Student: Which surface of shikimate kinase does this nanobody cover?

Tutor: It covers a stretch of glycine-rich loops and neighbouring helices, where hydrophobic patches lie beside charged side chains. All structures and binding effects here are model predictions, not experimental findings.

Student: The target sequence is: MSDPTVRPGPGSASDRARAMARREAPDAQSEASAERDDTLAGAVDRPAVVLIGPPGSGKSSVGAAIARATGLALRDTDNDIEQMAGKSIPDIFTQDGEPHFRDLERTAVRRALGEHRGVLALGGGAILAPETRAILAGAPVVFLSLSMSTGVRRTGLASNRPLLAGLNPRATYKALLDARLPLYREIARHEVETDNLSVAEVARIIIEKLELA

The starting nanobody, numbered sequentially along its chain, is: EVQLQASGGGLVQAGGSLRLSCAASGRTSSTDIMAWFRQAPGKEREFVTAIYLSSDDTSYTDSVKGRFTISRDNAKNTVYLEMNSLKPEDTAVYYCATLRIVPIGSRDRIRFKAYWGQGTQVTVSS

The two are predicted to dock like this:
Amino acid sequence: MSDPTVRPGPGSASDRARAMARREAPDAQSEASAERDDTLAGAVDRPAVVLIGPPGSGKSSVGAAIARATGLALRDTDNDIEQMAGKSIPDIFTQDGEPHFRDLERTAVRRALGEHRGVLALGGGAILAPETRAILAGAPVVFLSLSMSTGVRRTGLASNRPLLAGLNPRATYKALLDARLPLYREIARHEVETDNLSVAEVARIIIEKLELA
Amino acid sequence: EVQLQASGGGLVQAGGSLRLSCAASGRTSSTDIMAWFRQAPGKEREFVTAIYLSSDDTSYTDSVKGRFTISRDNAKNTVYLEMNSLKPEDTAVYYCATLRIVPIGSRDRIRFKAYWGQGTQVTVSS
């Protein structure tokens, strides 16, 4: 039997207050507006649509087409990540590594989901984070899917770049998808197969399904 | 940064065998592709073999199929190249590389960043 007066329980208010008081966030002055955004957790359906999908799925193009047709603003979390880091995503990977990129990505997605009301496009790996999947639950998420062969074609894996000449394009694209495809399907409210549809046709389907117009 | 250290090169008679090692340290990713390239004197660097760290799938250039085997030891972050039935035309500096997939731009193209190790010399005498 433990002495309750000697051992405060995990997650007690004093422990959380002490941890928060000693936490020092980077760019503390720039984080002040983010603290106010935390109070918006009750804003259901904040983005009108969230687009997810692997490389080659057309998230940015389709997002732009939806935005044009509806008057909604487009936000792409890859742009947010680059602004946060002050450098390009390839440079983040090269200089800081993938774990750091994924930390920035989680932060960018959480912020955008809390404040953006229009079309939100996520990077292909954003759903790898459990925290991101939890926040996306109940959101109007649309998975832009495509066949393996279309994915190889649209991403340029078959174009015989010298560095890749010996790689199998389908195996390479499959390596990207293996961990991601089940997660895309778990999270999505709707799935739109893009293989034989134009950007405009995909956008029209999404607008209709979500009643955006 | 990922750092790659290749070793195991040397001089061997035609028909002989060598085992190359490539130890990876620093920042790695489960979606990386580990590869061996080689460069013979006066020639451009060419692909030899690769292993996909996500699946253990492998790929080989035609001239080494059946003679070379790529494998890995996940616990040691090390990739091996077993080279059997070596021929004089296998003489080259062998380079270990990590090919890391980097999402770039709005066009959905897949880009790779290559990280190279120091080469190790393999010489096959007749």
């Amino acid at each position: 039997m433990s002495d309750p007066t000697v051992r405060p329980g995990p997650g007690s208010a004093s422990d959380r207050a002490r941890a928060m008081a000693r936490r020092e966030a980077p760019d503390a002055q720039s984080e002040a507006s983010a603290e106010r955004d935390d109070t918006l957790a009750g804003a259901v359906d904040r983005p009108a649509v969230v687009l997810i999908g692997p490389p080659g799925s057309g998230k940015s193009s389709v997002g732009a087409a939806i935005a044009r047709a509806t008057g909604l603003a487009l936000r792409d979390t890859d742009n947010d990540i680059e602004q946060m880091a002050g450098k390009s995503i390839p440079d983040i990977f090269t200089q800081d590594g993938e774990p750091h990129f994924r930390d920035l990505e989680r932060t960018a997605v959480r912020r955008a989901l809390g404040e953006h009301r229009g079309v939100l496009a996520l990077g292909g790996g954003a759903i790898l984070a459990p925290e991101t999947r939890a926040i996306l639950a109940g959101a109007p998420v649309v998975f832009l899917s495509l066949s393996m062969s279309t994915g190889v074609r649209r991403t340029g894996l078959a174009s015989n770049r010298p560095l890749l000449a010996g790689l199998n394009p389908r195996a390479t694209y499959k390596a990207l998808l293996d961990a991601r495809l089940p997660l895309y399907r778990e999270i999505a409210r709707h799935e739109v197969e893009t293989d034989n549809l134009s950007v405009a046709e995909v956008a029209r389907i999404i607008i209709e399904k979500l009643e955006l117009a | 940064e990922v750092q790659l250290q290749a070793s195991g090169g040397g001089l061997v008679q035609a028909g002989g065998s060598l085992r190359l090692s490539c130890a990876a340290s620093g920042r790695t990713s489960s979606t990386d592709i580990m590869a061996w390239f080689r460069q013979a004197p006066g020639k451009e660097r060419e692909f030899v073999t690769a292993i996909y760290l996500s699946s253990d799938d492998t790929s080989y250039t035609d001239s080494v199929k059946g003679r070379f085997t790529i494998s890995r030891d996940n616990a040691k972050n090390t990739v091996y190249l077993e080279m059997n039935s070596l021929k004089p035309e296998d003489t080259a500096v062998y380079y270990c590389a990590t090919l890391r997939i980097v999402p770039i731009g709005s066009r959905d193209r897949i880009r790779f960043k290559a990280y190279w190790g120091q080469g190790t010399q393999v010489t096959v005498s007749s």

The binder's Arg27, in CDR1, has no lasting contact with the target. What does R27Y do to binding?

Tutor: Predicted binding is essentially unaltered. Tyr27 hydrogen-bonds to target Glu98 and rests against Pro99, but these contacts bring no clear benefit. The starting design remains the current lead.

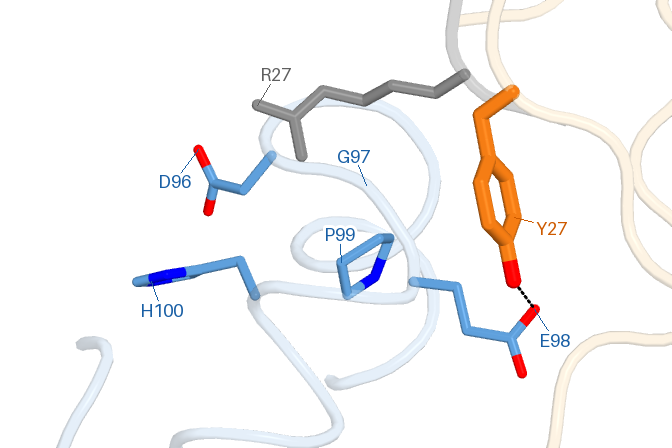
R27Y near target Glu98 and Pro99, with the old side chain gray, the new one orange and target residues blue. Throughout, dashed lines are the polar contacts of just the one model drawn; some don't hold up in repeat predictions, and the text doesn't count them.

Student: In CDR3, Ile110 touches target Pro55, Thr155, Leu157 and Tyr173, while the binder's Ala114 grazes target Leu163. Would I110V+A114F hurt the grip?

Tutor: No, binding is expected to hold steady. Val110 keeps only target Pro55 and Leu157, while Phe114 meets target Leu163 and Leu164. Loss and gain may cancel, and neither substitution is kept.

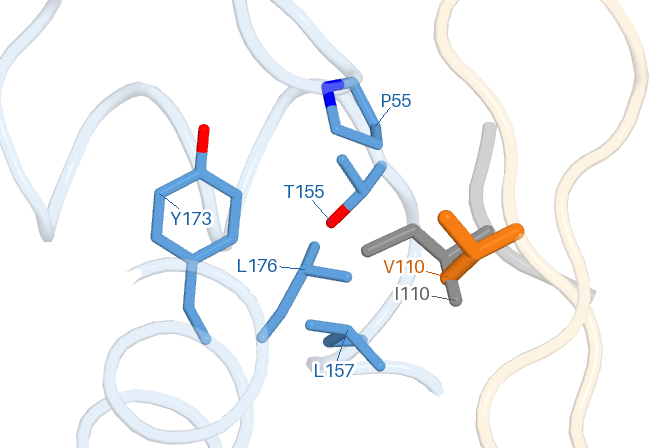
I110V among target Pro55, Thr155, Leu157, Tyr173 and Leu176.

Student: Val102 in CDR3 leans on target Phe93. I'm curious whether V102Y holds the target more firmly than the current lead does.

Tutor: No, about as firmly, by prediction. Tyr102 meets the same target residue, so the larger ring seems to add nothing, and valine stays.

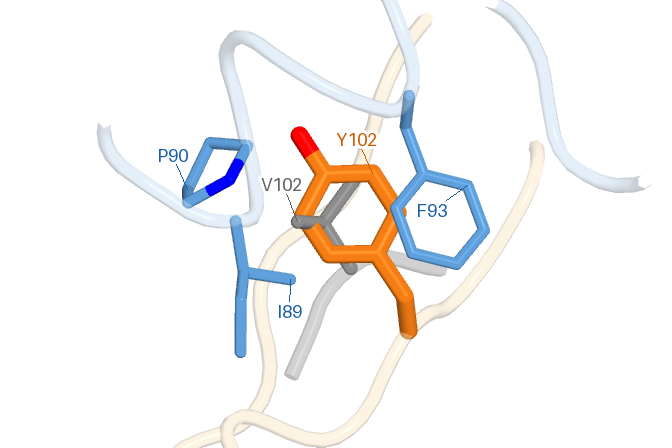
V102Y beside target Ile89, Pro90 and Phe93.

Student: Arg107 in CDR3 has no regular partner on the target. Is R107T harmful or helpful?

Tutor: Neither, the model suggests, so it is set aside. Thr107 also lacks a partner, which may explain the indifference, although binder Pro103 gains contact with target Phe101.

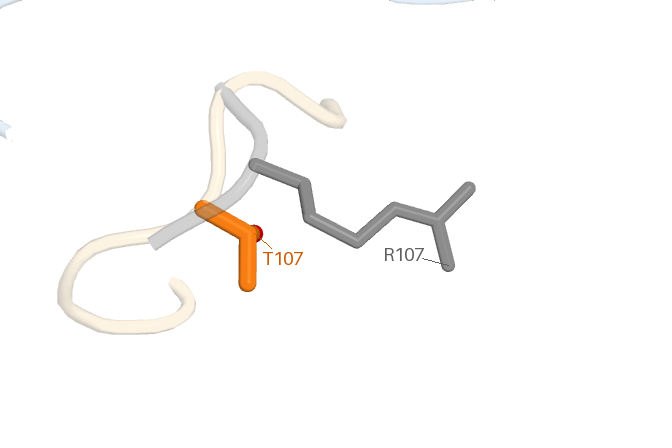
R107T, with no target residue near enough to be drawn.

Student: Asp57 in CDR2 just brushes target Ala171. Is binding better after D57E, or not?

Tutor: Not better; it is predicted to be about the same. The longer Glu57 touches target Ala171 and hydrogen-bonds to Asn168, perhaps only repaying the cost of shedding water. Aspartate stays.

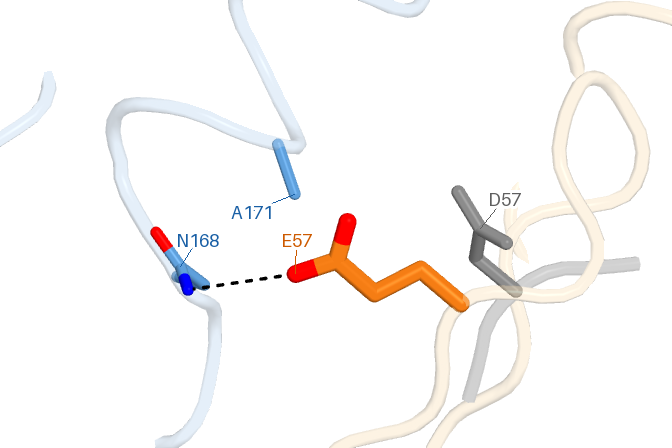
D57E next to target Asn168 and Ala171.

Student: Ser54 in CDR2 makes glancing contact with target Ala175. If the binder carried S54F, would binding get stronger?

Tutor: No, it is predicted to weaken instead, so serine stays. Phe54 lies against target Asp178 and Ala179, and binder Pro103 reaches target Phe101. Covering a charged aspartate with a nonpolar ring may cost more than these contacts return.

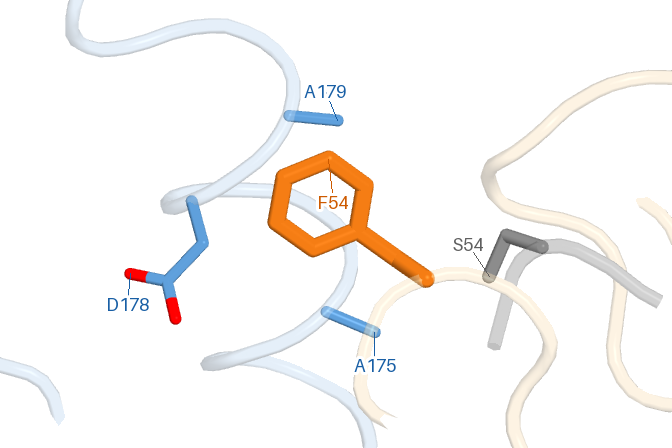
S54F facing target Ala175, Asp178 and Ala179.

Student: Back to the binder's Val102, against target Phe93. Summarise the consequence of V102T.

Tutor: Enhanced predicted binding, making this design the current lead. Thr102 still touches target Phe93, now joined by binder Ile104 and Arg111, and binder Ser106 hydrogen-bonds to target Asp78. Threonine adds a hydroxyl while keeping valine's compact shape, unlike tyrosine, which may help CDR3 settle into partly polar surroundings.

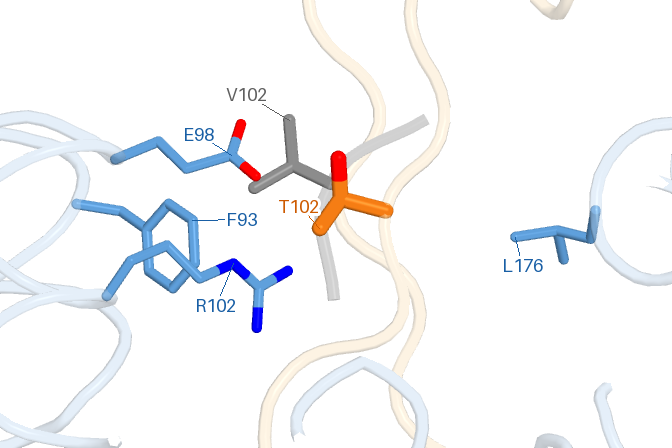
V102T, with the old binder overlaid on the new pose, near target Phe93, Glu98, Arg102 and Leu176.

Student: Gly105 in CDR3 shares a backbone-to-backbone hydrogen bond with target Gly124. Would G105V hurt the grip?

Tutor: Yes, it is expected to weaken binding, so glycine stays. Val105 contacts target Glu82 and Ile89, but the backbone bond disappears. Binder Pro103, Ile104 and Ser106 also lose target Arg180, Phe93 and Asp76, respectively. A branched side chain probably prevents the loop's close approach.

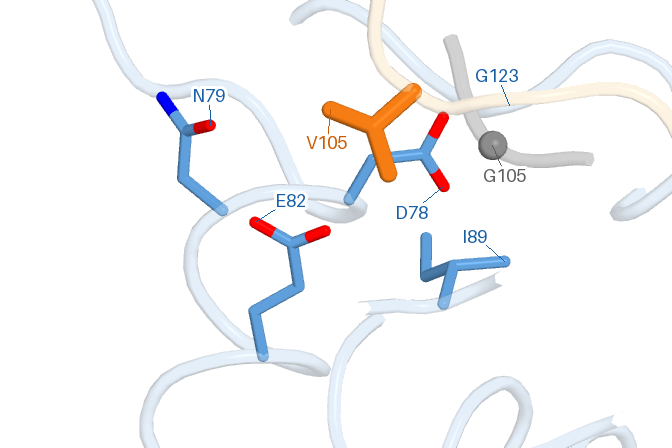
G105V among target Asp78, Asn79, Glu82, Ile89 and Gly123.

Student: Asp108 in CDR3 touches target Pro55 and Gly56, hydrogen-bonding to the glycine's backbone. Does D108L leave the target more firmly bound?

Tutor: No, less firmly in the model, and it is dropped. Leu108 meets target Arg154 instead, while binder Phe47 and Ala114 lose target Leu167 and Leu163, respectively. This glycine-rich target loop likely favors a hydrogen-bond acceptor, which leucine's side chain lacks.

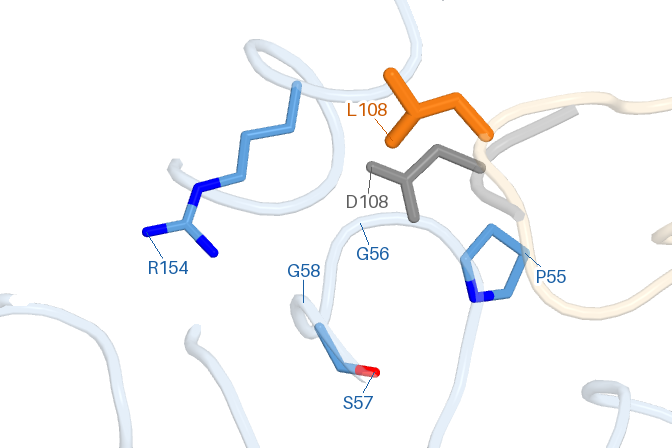
D108L beside target Pro55, Gly56, Ser57, Gly58 and Arg154.

Student: Thr31 in CDR1 touches target Ala179, and binder Ile110 now nestles among target Pro55, Thr155, Leu157 and Leu176. Is T31I+I110F harmful or helpful?

Tutor: Neither, by prediction, so the current lead stands. Ile31 has no stable contact, and Phe110 meets target Thr155, Leu157 and Arg161. Binder Leu99 trades target Leu167 for Leu163, while binder Arg100 gains a salt bridge to target Glu98 but nears the target's like-charged Arg102. These changes may offset one another.

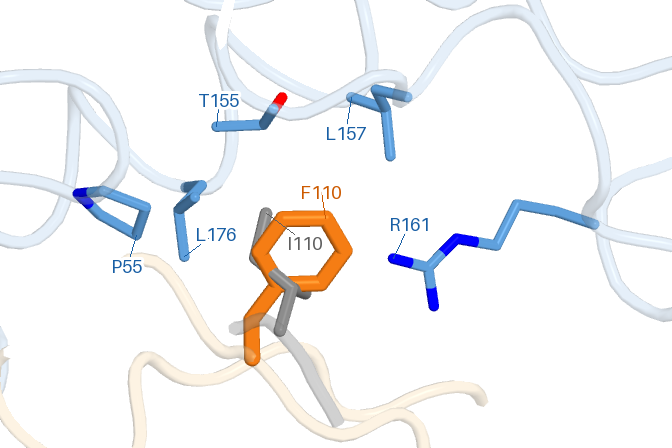
I110F among target Pro55, Thr155, Leu157, Arg161 and Leu176.

Student: Binder Arg27 now skims target Pro99, and Ile104 in CDR3 touches target Phe93. Is binding better after R27K+I104V, or not?

Tutor: Not better; computed binding hardly changes, and the pair is not kept. Lys27 finds no lasting partner, while Val104 touches target Ile89 and Phe93. A smaller hydrophobic residue appears sufficient there.

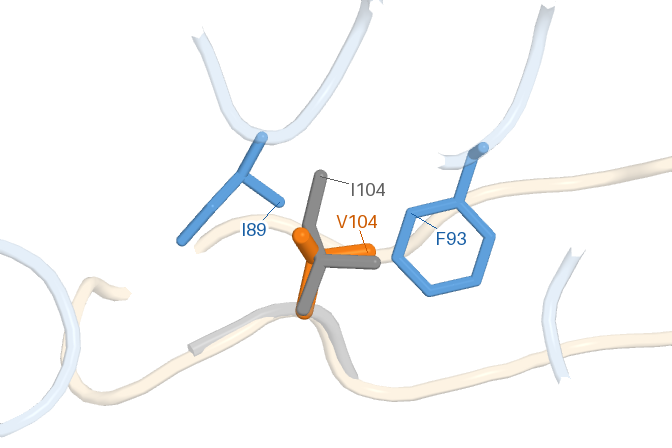
I104V next to target Ile89 and Phe93.

Student: Binder Ile110 still sits against target Pro55, Thr155, Leu157 and Leu176. Would I110R strengthen binding?

Tutor: No, the prediction is weaker binding, so isoleucine stays. Arg110 hydrogen-bonds to the backbone of target Thr155 and keeps Leu157, but loses Pro55 and Leu176 and approaches the target's Arg161. Charge repulsion and lost hydrophobic contact plausibly outweigh the new bond.

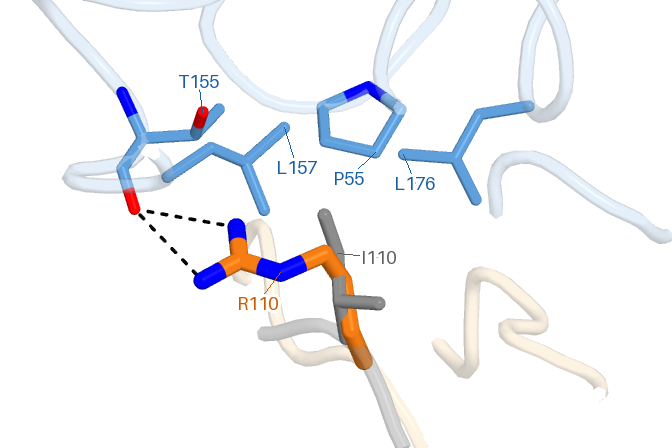
I110R among target Pro55, Thr155, Leu157 and Leu176.

Student: Ser59 in CDR2 hydrogen-bonds to the backbone of target Gly166, and Ser106 in CDR3 to target Asp76 and Asp78. What is the consequence of S59I+S106Y?

Tutor: Reduced predicted binding, so both serines stay. Ile59 loses its bond and lies against target Leu167 and Asn168. Tyr106 keeps a bond to target Asp76 and its own backbone's bond to Asp78, but loses the side-chain bond to Asp78 while meeting target Lys59, Ser60 and Ala121. Extra bulk seems a poor trade for hydrogen bonds, though neither substitution can be blamed alone.

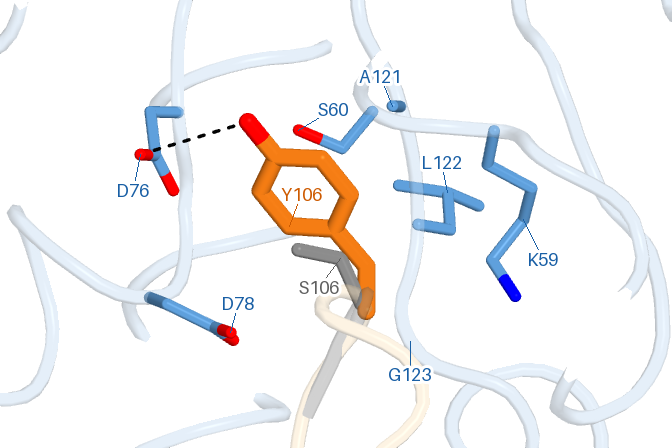
S106Y near target Lys59, Ser60, Asp76, Asp78 and Ala121.

Student: Binder Ile104 rests on target Phe93, and binder Ile110 on the patch around target Pro55 and Leu157. Would I104K+I110S hurt the grip?

Tutor: Yes, predicted binding is far weaker, and the pair is discarded. The model cannot place this binder reliably, so there are no new contacts to describe. Making two hydrophobic contact points polar at once may be the cause.

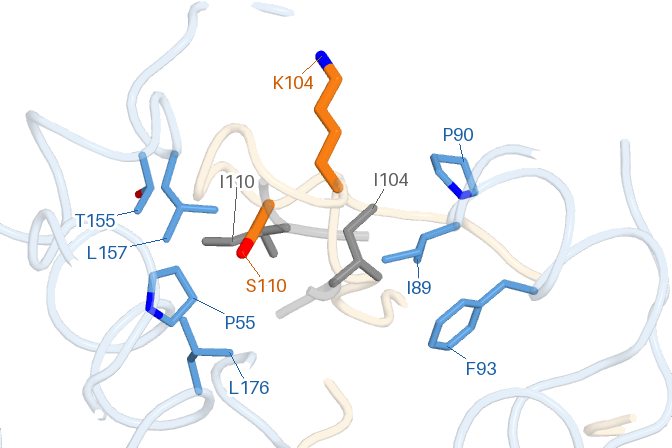
I104K+I110S with target Pro55, Ile89, Phe93, Thr155, Leu157 and Leu176.

Student: Tyr52 in CDR2 touches target Ala171 and Thr172, and hydrogen-bonds to Thr172 and the backbone of Asn168. Does Y52R hold the target more firmly than the current lead does?

Tutor: No, far less firmly by prediction, so tyrosine stays. Arg52 keeps target Ala171 and Thr172 and adds Leu167, but loses the Asn168 bond, and the binder shifts position. Its Phe47 and Leu99 leave target Leu167, and its Ile110 leaves target Leu176, despite new contacts elsewhere. The rigid ring and its hydroxyl probably help orient the nanobody.

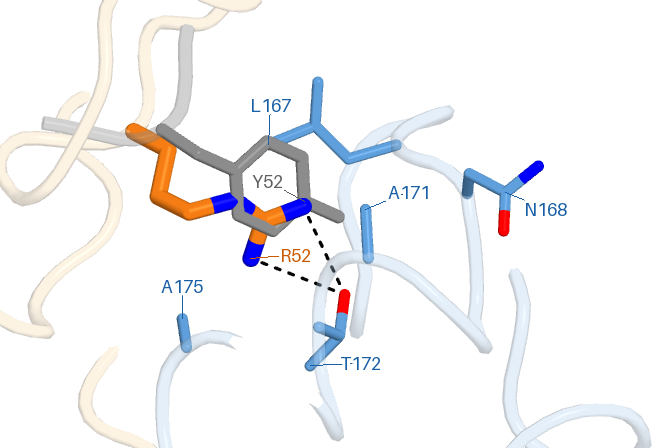
Y52R beside target Leu167, Asn168, Ala171, Thr172 and Ala175.

Student: In CDR3, Ile104 touches target Phe93, while the same loop's Lys113 has no persistent contact. Is I104A+K113D harmful or helpful?

Tutor: Helpful, the model suggests, and this design becomes the current lead. Ala104 still touches target Phe93, and Asp113 has no regular partner. Binder Thr102 and the Pro103 backbone gain hydrogen bonds to target Arg102, and Pro103 meets target Gly125, although binder Phe47 loses target Leu167. The smaller alanine may let the loop sit closer, or the charge reversal may act indirectly; their effects cannot be separated.

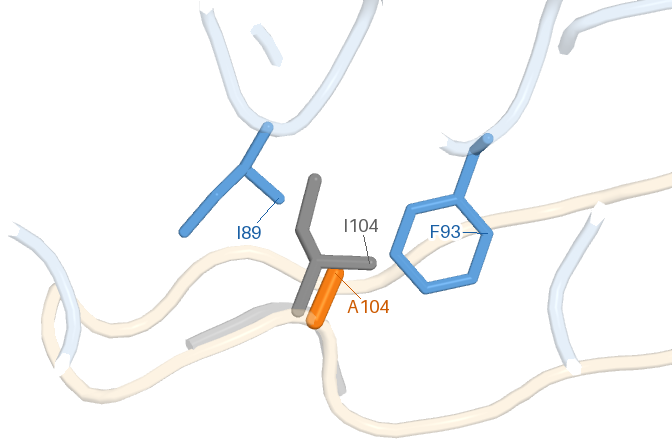
I104A next to target Ile89 and Phe93.

Student: Which design is best overall?

Tutor: The one carrying V102T+I104A+K113D. Its predicted binding is far better than the starting design's, with moderate confidence in the interface.

Its sequence is: EVQLQASGGGLVQAGGSLRLSCAASGRTSSTDIMAWFRQAPGKEREFVTAIYLSSDDTSYTDSVKGRFTISRDNAKNTVYLEMNSLKPEDTAVYYCATLRITPAGSRDRIRFDAYWGQGTQVTVSS

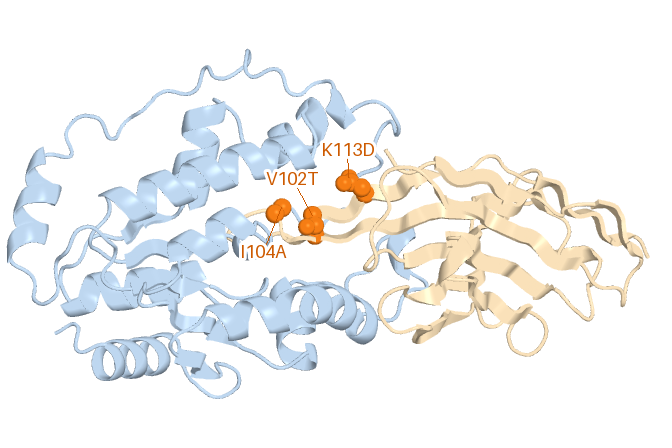
The final complex, with the target pale blue, the binder pale orange and the side chains of V102T+I104A+K113D as orange spheres.

Student: So what does this target want from a binder?

Tutor: The predictions favor a compact, partly polar stretch of CDR3. Thr102 touches target Phe93 and hydrogen-bonds to target Glu98, Arg102 and Arg180. Binder Pro103 and Gly105 fit against the target's loop around Gly124, and a small nonpolar residue suffices at binder position 104. Binder Ser106 supplies a hydroxyl for target Asp76 and Asp78, and binder Asp108 an acceptor for target Gly56. In the final design, binder Arg107 and Arg109 also form salt bridges with target Asp78 and Glu82.

Around these, the predictions favor a hydrophobic residue at binder position 110, with Tyr52 and probably Ser59 bonding to the target's backbone. The binder's aromatic Phe37, Phe112 and Trp116 cover target leucines, though no design tests them.

They disfavor bulky hydrophobic residues at binder positions 54 and 105, leucine at 108, arginine at 52 or 110, enlarging Ser59 and Ser106 together, and making both 104 and 110 polar.